# Replacements in a minibinder against a PanM family protein

The target is a PanM family protein from Gammaproteobacteria.

Target sequence: MVKANAKTLEEQPSWLVDLHKIYTEGFVASPASFPASFENAPDFIDETLMQPNCWFAGALFNDHLLGAVLVTETANSWQLSCLNVRKVTQRRGVATRLLTLLAAQAEENSLPLCITKVENNAAVEALVGKLATIINQ

Starting binder: SASEIMSEAIETIRRILSDPNPPIEAVSASILFLLEFLDENAGQEGEDAITDEQRRQGSELFSELMARFEELEARERRAAQ

Computed backbone of the complex, before any changes:
Amino acid sequence: MVKANAKTLEEQPSWLVDLHKIYTEGFVASPASFPASFENAPDFIDETLMQPNCWFAGALFNDHLLGAVLVTETANSWQLSCLNVRKVTQRRGVATRLLTLLAAQAEENSLPLCITKVENNAAVEALVGKLATIINQ
Amino acid sequence: SASEIMSEAIETIRRILSDPNPPIEAVSASILFLLEFLDENAGQEGEDAITDEQRRQGSELFSELMARFEELEARERRAAQ
């Protein structure tokens, strides 16, 4: 797992390319799962990276980001949204691995990890039930 | 053995990549195999474990397969237009 913010993506431009691929696929597959103010992945990514309390947690395999989730830091928790996995690697445990590692990091920072339910998603529900440290809000 | 399986996989994947128009399913299956197999064998040691050279080759092939998959997907999108 890697933390992808404006600074790290400047150092690793290939991860920014991968983020665009992940979220372009996500906007095609489920546009309603994104805030309505964003029409496309570039706008979503650019606006997110301008926020100092927002960053992407990326699942890195062999120098490729295969999945990402938006982390919004609050005083009391890390809020997760927009969990997306590259189409080619979906249903292969990328999301589970990403959330498992992210939960461990949030615990190391003494913060609860919260996930916002955007739609009824059986895969996400199964994952949350398996990871007792993630709070489904 | 893991080393023998990886040797055969590398050979097969190189054949797929040498094809100018491989089935997209063959490319995606190769990506998924490498994702799972390299992950399962990441820390293994011993006589039958995959070698450092095989890890390097697998990583290189994974990147090539990802690029090829994107090309094939883009081609399919253009054909649907």

All structures and binding effects described here are computed, and none has been measured.

## L to K at position 32, M to D at position 66

Is binding tighter or looser after these replacements? Looser, by prediction, than for the starting binder, which remains the reference, the best design so far. Binder L32 lies against target T89 and R92, and binder M66 against target V88, but the candidate has no reliable placement. Charged groups probably suit these nonpolar contacts poorly.

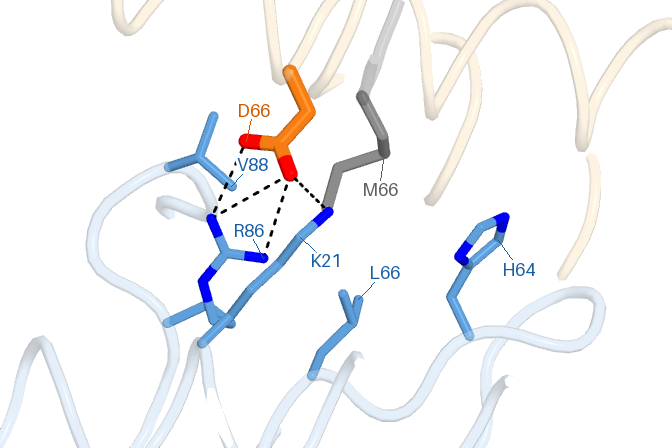
M to D at position 66 near target H64, L66 and V88, with the old side chain gray, the new one orange and target residues blue. Each close-up shows one of several predicted models, with close polar atoms joined by dashes; some don't hold up in repeat predictions, and the text doesn't count them.

## E to D at position 36, F to Y at position 69

Is this pair likely to harm binding? No, it is predicted to be beneficial, and both replacements enter the reference. Binder D36 keeps the salt bridge to target R92, and binder Y69 still covers target V88. Binder L35 also gains contact with R92. The shorter acid may draw that arginine closer, though neither replacement can be credited alone.

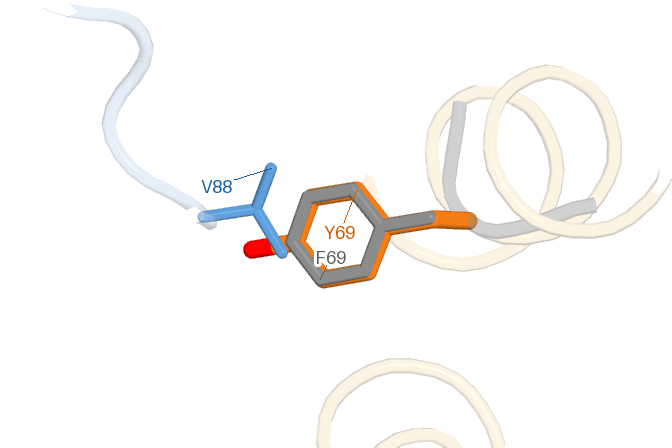
F to Y at position 69 beside target V88.

## L to W at position 32, Y to F at position 69

What happens to affinity when these are introduced? Predicted affinity falls sharply, and the reference stands. No dependable complex emerges. The starting binder already accommodates F69 against target V88, so suspicion falls on tryptophan, which may be too bulky for leucine's place by target T89 and R92.

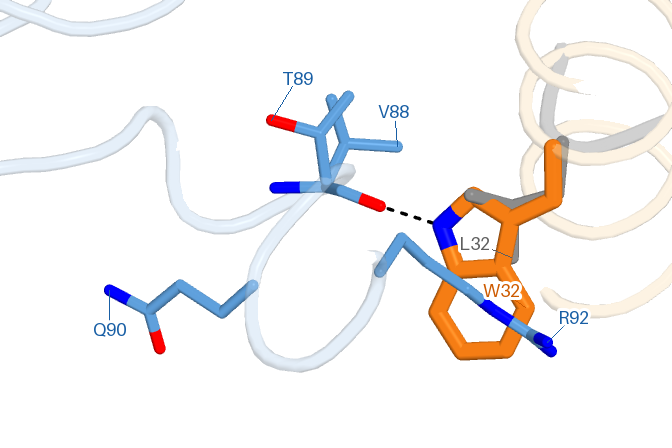
L to W at position 32 near target V88, T89, Q90 and R92.

## S to G at position 28, F to N at position 62

Does this pair improve binding, or is it a liability? It is a large predicted liability, leaving the binder's position uncertain, and is dropped. Binder S28 only grazes target V88, whereas binder F62 nestles among target F61, N62, H64 and L66. Small, polar asparagine probably cannot fill that space, and glycine may also loosen the binder's second helix.

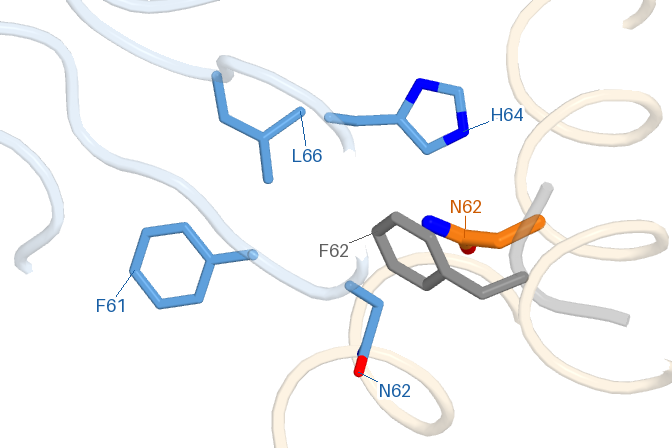
F to N at position 62 among target F61, N62, H64 and L66.

## L to G at position 35, S to D at position 59

Is complex formation favoured or disfavoured here? Strongly disfavoured in the model, which finds no convincing arrangement, so the reference is unchanged. Glycine removes the binder side chain that spans target F61, T89 and R92. Binder S59 hydrogen-bonds to target N62, and an aspartate there could be repelled by neighbouring target D63.

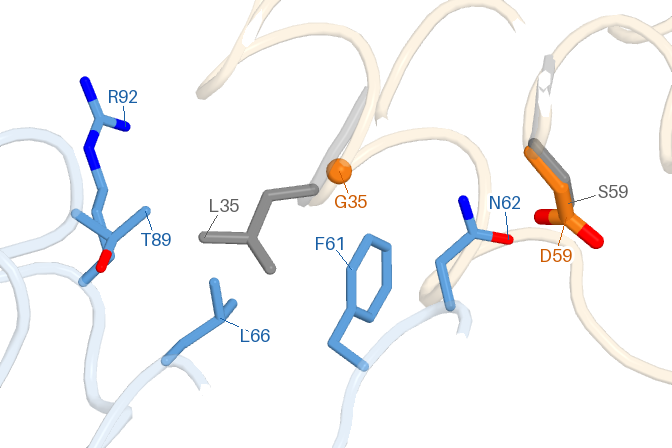
L to G at position 35 and S to D at position 59, overlaid on the earlier pose near target F61, N62, T89 and R92.

## L to M at position 38, M to K at position 66

Do these replacements tighten or loosen binding? They loosen it greatly, by prediction, and neither is kept. Binder L38 rests on target F61 and binder M66 on target V88, but the candidate cannot be placed with assurance. Methionine preserves the nonpolar character at 38, making a charge beside V88 the likelier problem.

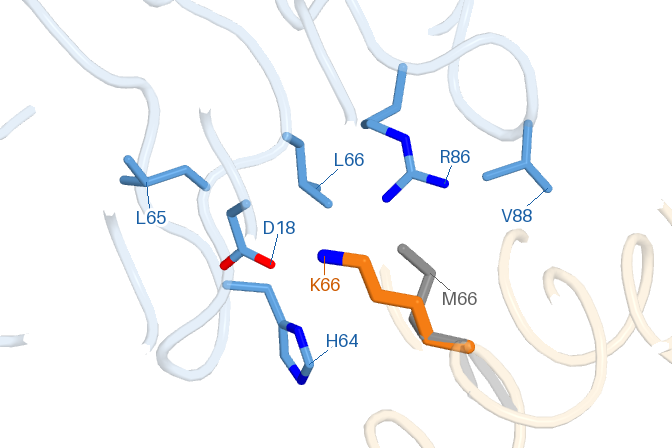
M to K at position 66, overlaid on the earlier pose near target H64, R86 and V88.

## D to S at position 36, F to Y at position 62, E to K at position 70

Is this trio likely to be harmful? Yes, it is predicted to be very harmful, yields no trustworthy complex and is set aside. The binder gives up the acids that pair with target R92 (D36) and with target K21 and R86 (E70). Lysine at 70 would face like charges, and tyrosine's hydroxyl may crowd the site by target F61 and L66.

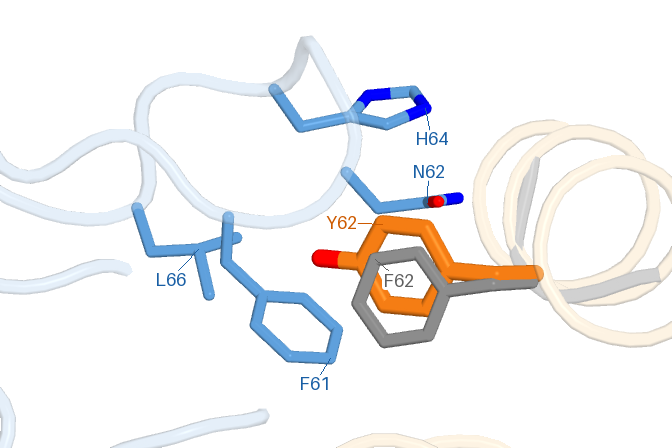
F to Y at position 62, overlaid on the earlier pose among target F61, N62, H64 and L66.

## L to D at position 34, S to T at position 63, Y to L at position 69

How does affinity respond to these changes? It is expected to fall steeply, with no settled binding position, and the reference stays. Binder L34 only brushes target F61, so an aspartate may do its damage within the binder's own fold. Threonine could disturb binder S63's hydrogen bond to target H64, while leucine removes the ring over target V88.

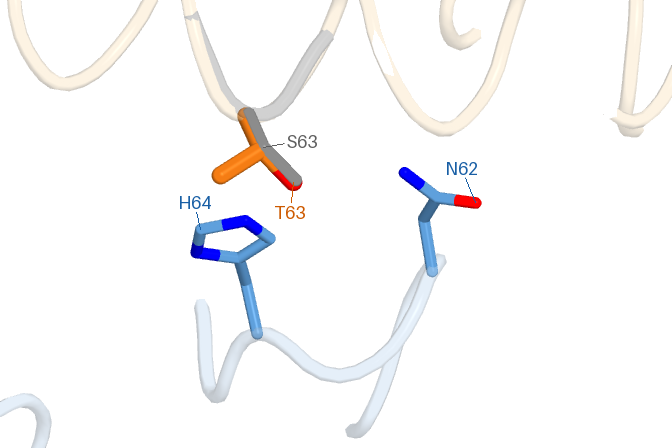
S to T at position 63, overlaid on the earlier pose beside target N62 and H64.

## S to T at position 59, E to R at position 73

Are these an improvement or a liability? A major liability in the prediction, which leaves the complex unresolved, so both are discarded. Binder E73 sits near target E25 but forms a salt bridge with target K87, so arginine would exchange one repulsion for another. Branched threonine may also fit less well where binder S59 hydrogen-bonds to target N62.

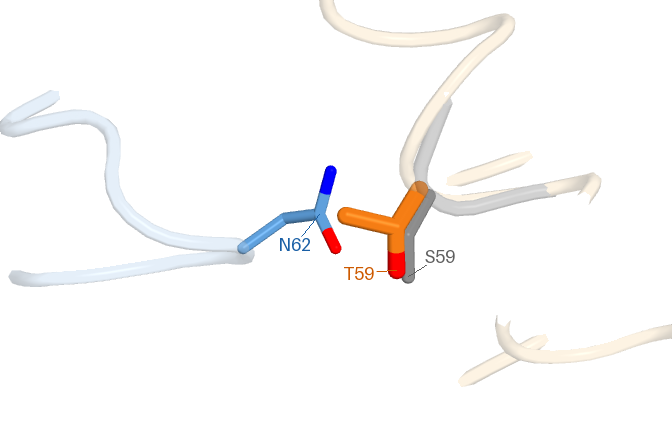
S to T at position 59, overlaid on the earlier pose beside target N62.

## D to Y at position 39, A to E at position 42, G to S at position 58

Do these replacements favour or disfavour the complex? They strongly favour it in the model, and all join the reference. Binder Y39 trades aspartate's salt bridge with target R97 for packing against target F61 and R97. Binder E42, in a loop where alanine made no lasting contact, takes over the bridge. The gain plausibly comes from burying more surface while keeping the charge pair. Binder S58 just reaches target N62, and binder S59 shifts its hydrogen bonding toward target D63.

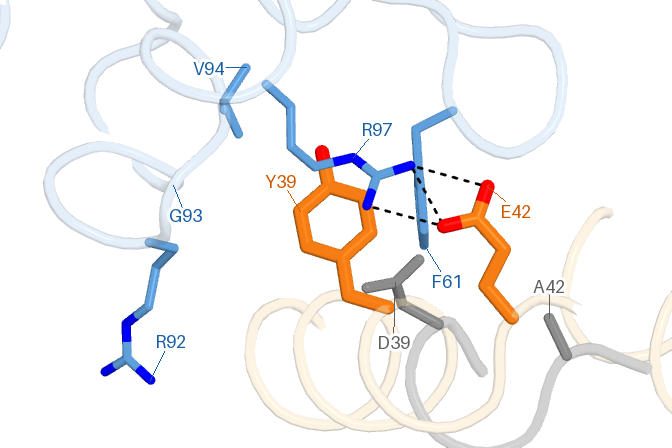
D to Y at position 39 and A to E at position 42 near target F61, V94 and R97.

## F to Y at position 62, E to W at position 70

Is the binder's hold tighter or looser with this pair? It is predicted to be much looser, and the reference is retained. The binder settles differently: its Y62 leaves the site around target F61, H64 and L66 to lie against target V88 and T89, hydrogen-bonding to the latter. Binder W70 finds no stable partner, forfeiting the salt bridges to target K21 and R86. Either replacement could drive the shift.

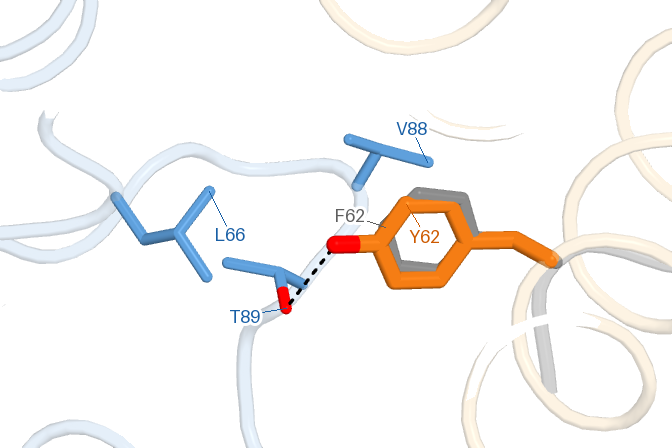
F to Y at position 62 near target L66, V88 and T89, with the old binder overlaid on the new pose.

## D to S at position 36, S to A at position 59, F to R at position 62

Are these changes likely to hurt binding? Yes, severely, according to the prediction, and none is carried forward. The candidate lacks a credible docking position. Serine cannot form a salt bridge with target R92, alanine has no hydroxyl for target N62 and D63, and arginine brings charge to the largely nonpolar site by target F61 and L66.

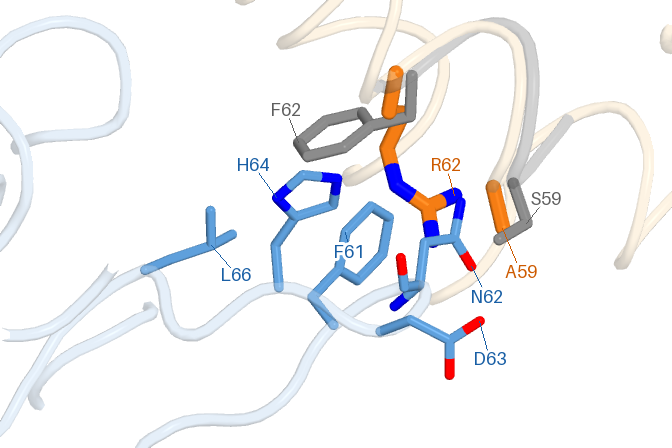
F to R at position 62 and S to A at position 59, overlaid on the earlier pose near target F61, N62, D63 and L66.

## Y to D at position 39, F to Y at position 62, E to Y at position 70

What becomes of affinity with this combination? Computed affinity drops a long way, no clear complex forms, and the reference holds. The binder loses its ring against target F61 and R97 and its acid by target K21 and R86. Y62 again appears in a weaker candidate, but always alongside loss of binder E70, so its own cost is unknown.

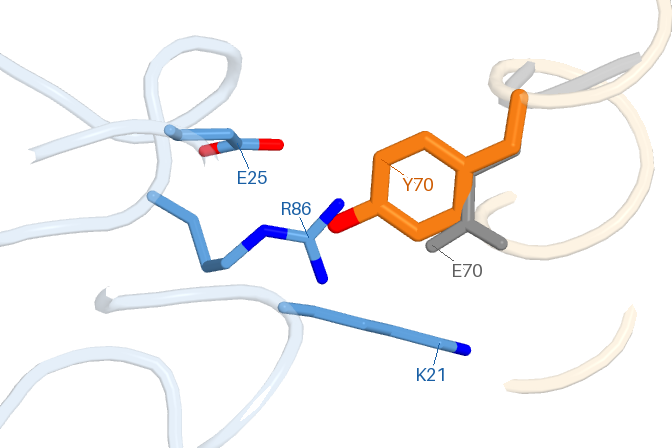
E to Y at position 70, overlaid on the earlier pose near target K21, E25 and R86.

## L to Y at position 32, L to F at position 35, Y to D at position 39

Does this set help binding or hinder it? It is predicted to hinder it badly, leaving the placement in doubt, and is not adopted. Binder L35 fits among target F61, T89, R92 and V94, with binder L32 also against R92. Larger rings may overfill this patch, while aspartate at 39 gives up tyrosine's packing.

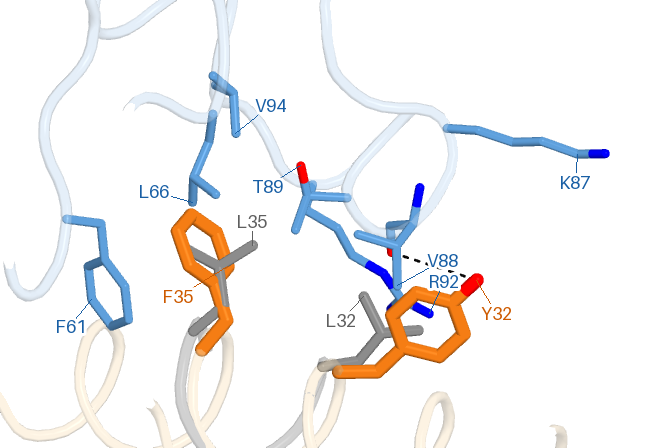
L to F at position 35 and L to Y at position 32 near target F61, T89, R92 and V94.

## L to R at position 34, S to Q at position 63

Is association favoured or disfavoured by this pair? Heavily disfavoured in the model, with no well-defined complex, so the reference stays. Binder S63 sits against target H64 and hydrogen-bonds to it, a spacing that may not admit glutamine. Binder L34's marginal contact with target F61 explains little.

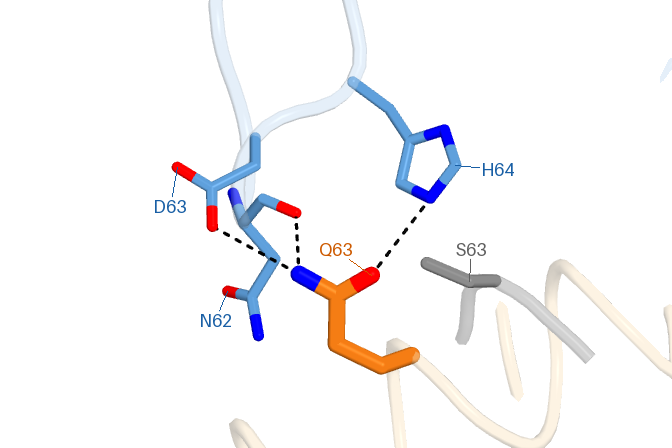
S to Q at position 63 near target N62, D63 and H64.

## L to H at position 32, S to K at position 59

Is binding tighter or looser after this exchange? Tighter, by prediction, and the candidate becomes the reference. Binder H32 keeps leucine's contact with target R92 and adds a hydrogen bond to the backbone of target V88. Binder K59 lies along target N62 and D63, replacing serine's hydrogen bonds with a salt bridge to D63, while binder S58 now hydrogen-bonds to N62. Both replacements appear to match polar partners, and their contributions cannot be separated.

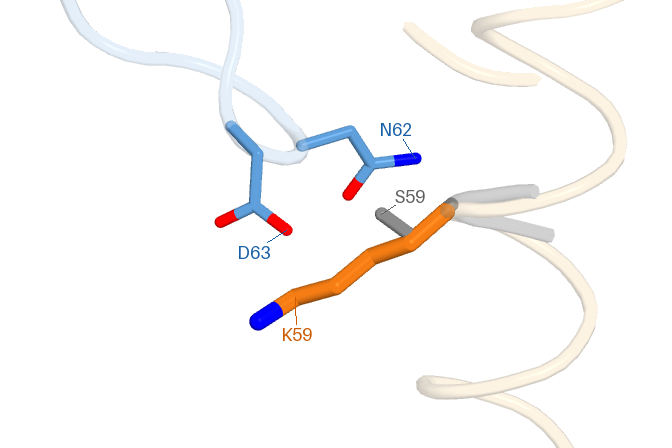
S to K at position 59 beside target N62 and D63.

## Y to D at position 39, E to A at position 42

Is this pair likely to be harmful to binding? Yes, the predicted harm is large, so binder Y39 and E42 stay. Binder D39 takes the salt bridge to target R97 back from position 42, but the ring's contacts with target F61, V94 and R97 vanish, and binder L35 loses touch with V94. Since binder S58 is still present, this shows that the 39 and 42 pair matters in its own right, probably through the extra packing.

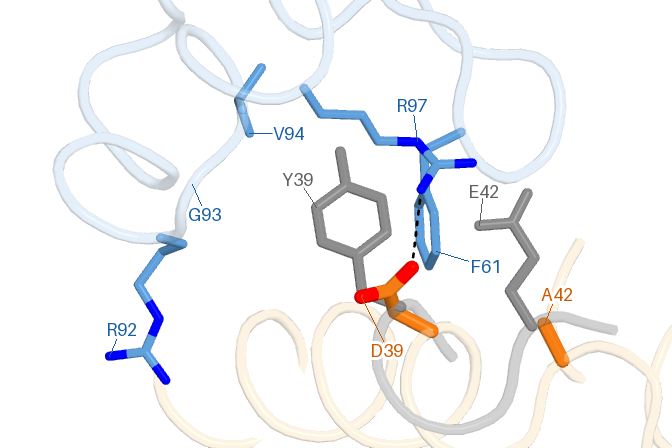
Y to D at position 39 and E to A at position 42 near target F61, V94 and R97.

## S to D at position 28, K to S at position 59, Y to F at position 69

What happens to affinity when these are introduced? Modelled affinity falls markedly, and the reference is kept. Binder D28 and F69 meet target V88 much as their predecessors do. Binder S59 hydrogen-bonds to target N62 and D63, but the salt bridge is gone, as are binder S58's bonds to N62. Binder H32 gains a hydrogen bond to target R92, while binder E70 loses its packing on target K21. The changes around N62 and D63 are a plausible but unproven cause.

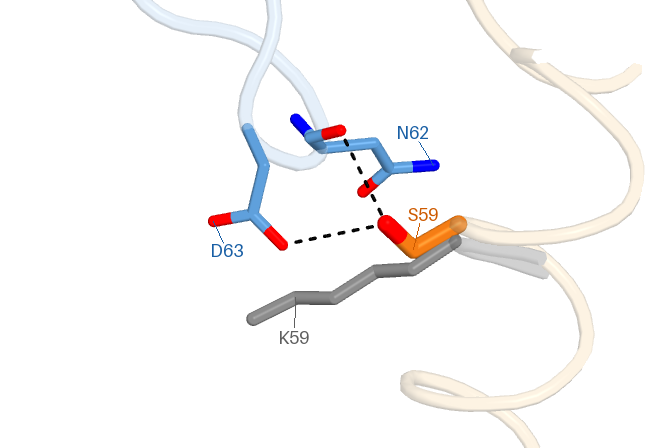
K to S at position 59 beside target N62 and D63.

## I to N at position 31, H to W at position 32, M to A at position 66

Do these replacements improve binding, or are they a liability? They are a serious predicted liability, give no reliable complex and are left out. All lie around target V88. Asparagine makes binder I31's light contact polar, tryptophan may be too large to preserve binder H32's hydrogen bond, and alanine removes most of binder M66's packing surface.

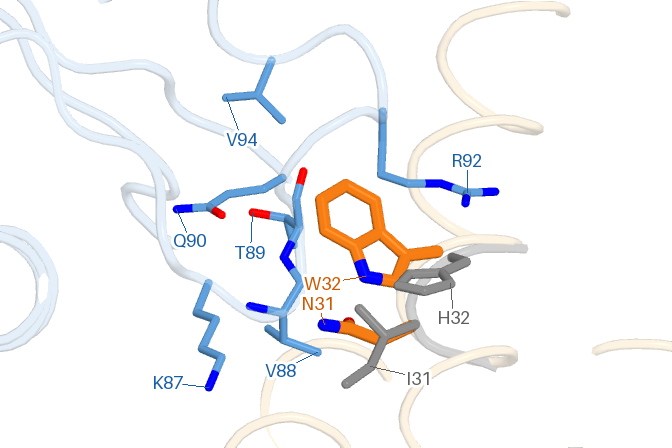
H to W at position 32 and I to N at position 31, overlaid on the earlier pose near target V88, T89 and R92.

## The resulting design and what the target wants

The best design overall carries H32, D36, Y39, E42, S58, K59 and Y69. It is predicted to bind far better than the starting binder, with a confidently modelled interface.

Final binder: SASEIMSEAIETIRRILSDPNPPIEAVSASIHFLLDFLYENEGQEGEDAITDEQRRQSKELFSELMARYEELEARERRAAQ

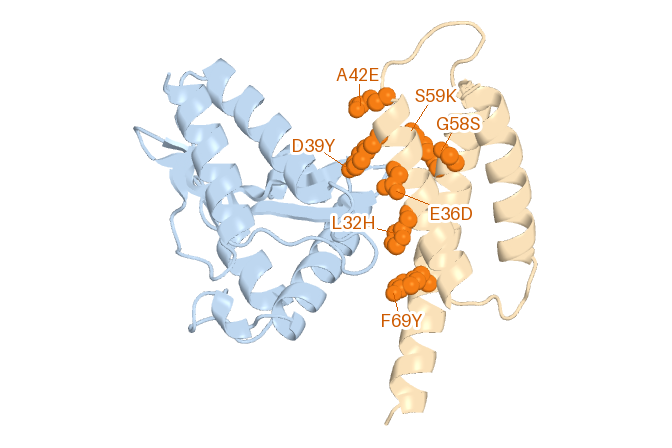
The whole final complex, with the target pale blue, the binder pale orange and side chains that differ from the start as orange spheres.

The predictions favour a nonpolar centre built around target F61: binder L35, L38 and F62, extended by a ring at 39 that also reaches target V94 and R97. Target V88 is covered by binder M66 and an aromatic ring at 69.

Around this centre they favour complementary charges: binder acids at 36 for target R92, at 42 for target R97 and at 70 for target K21 and R86, with lysine at 59 for target D63. Compact hydrogen-bonding side chains complete the binder's surface, with H32 for the backbone of target V88, S58 for target N62 and S63 for target H64.

Replacements always come in groups, so single-position warnings are inferences. The predictions argue against replacing binder F62 or L35, putting a charge at 34 or 66, enlarging S63, placing tryptophan or tyrosine at 32, and giving up the ring at 39 or the acids that face the target's basic residues.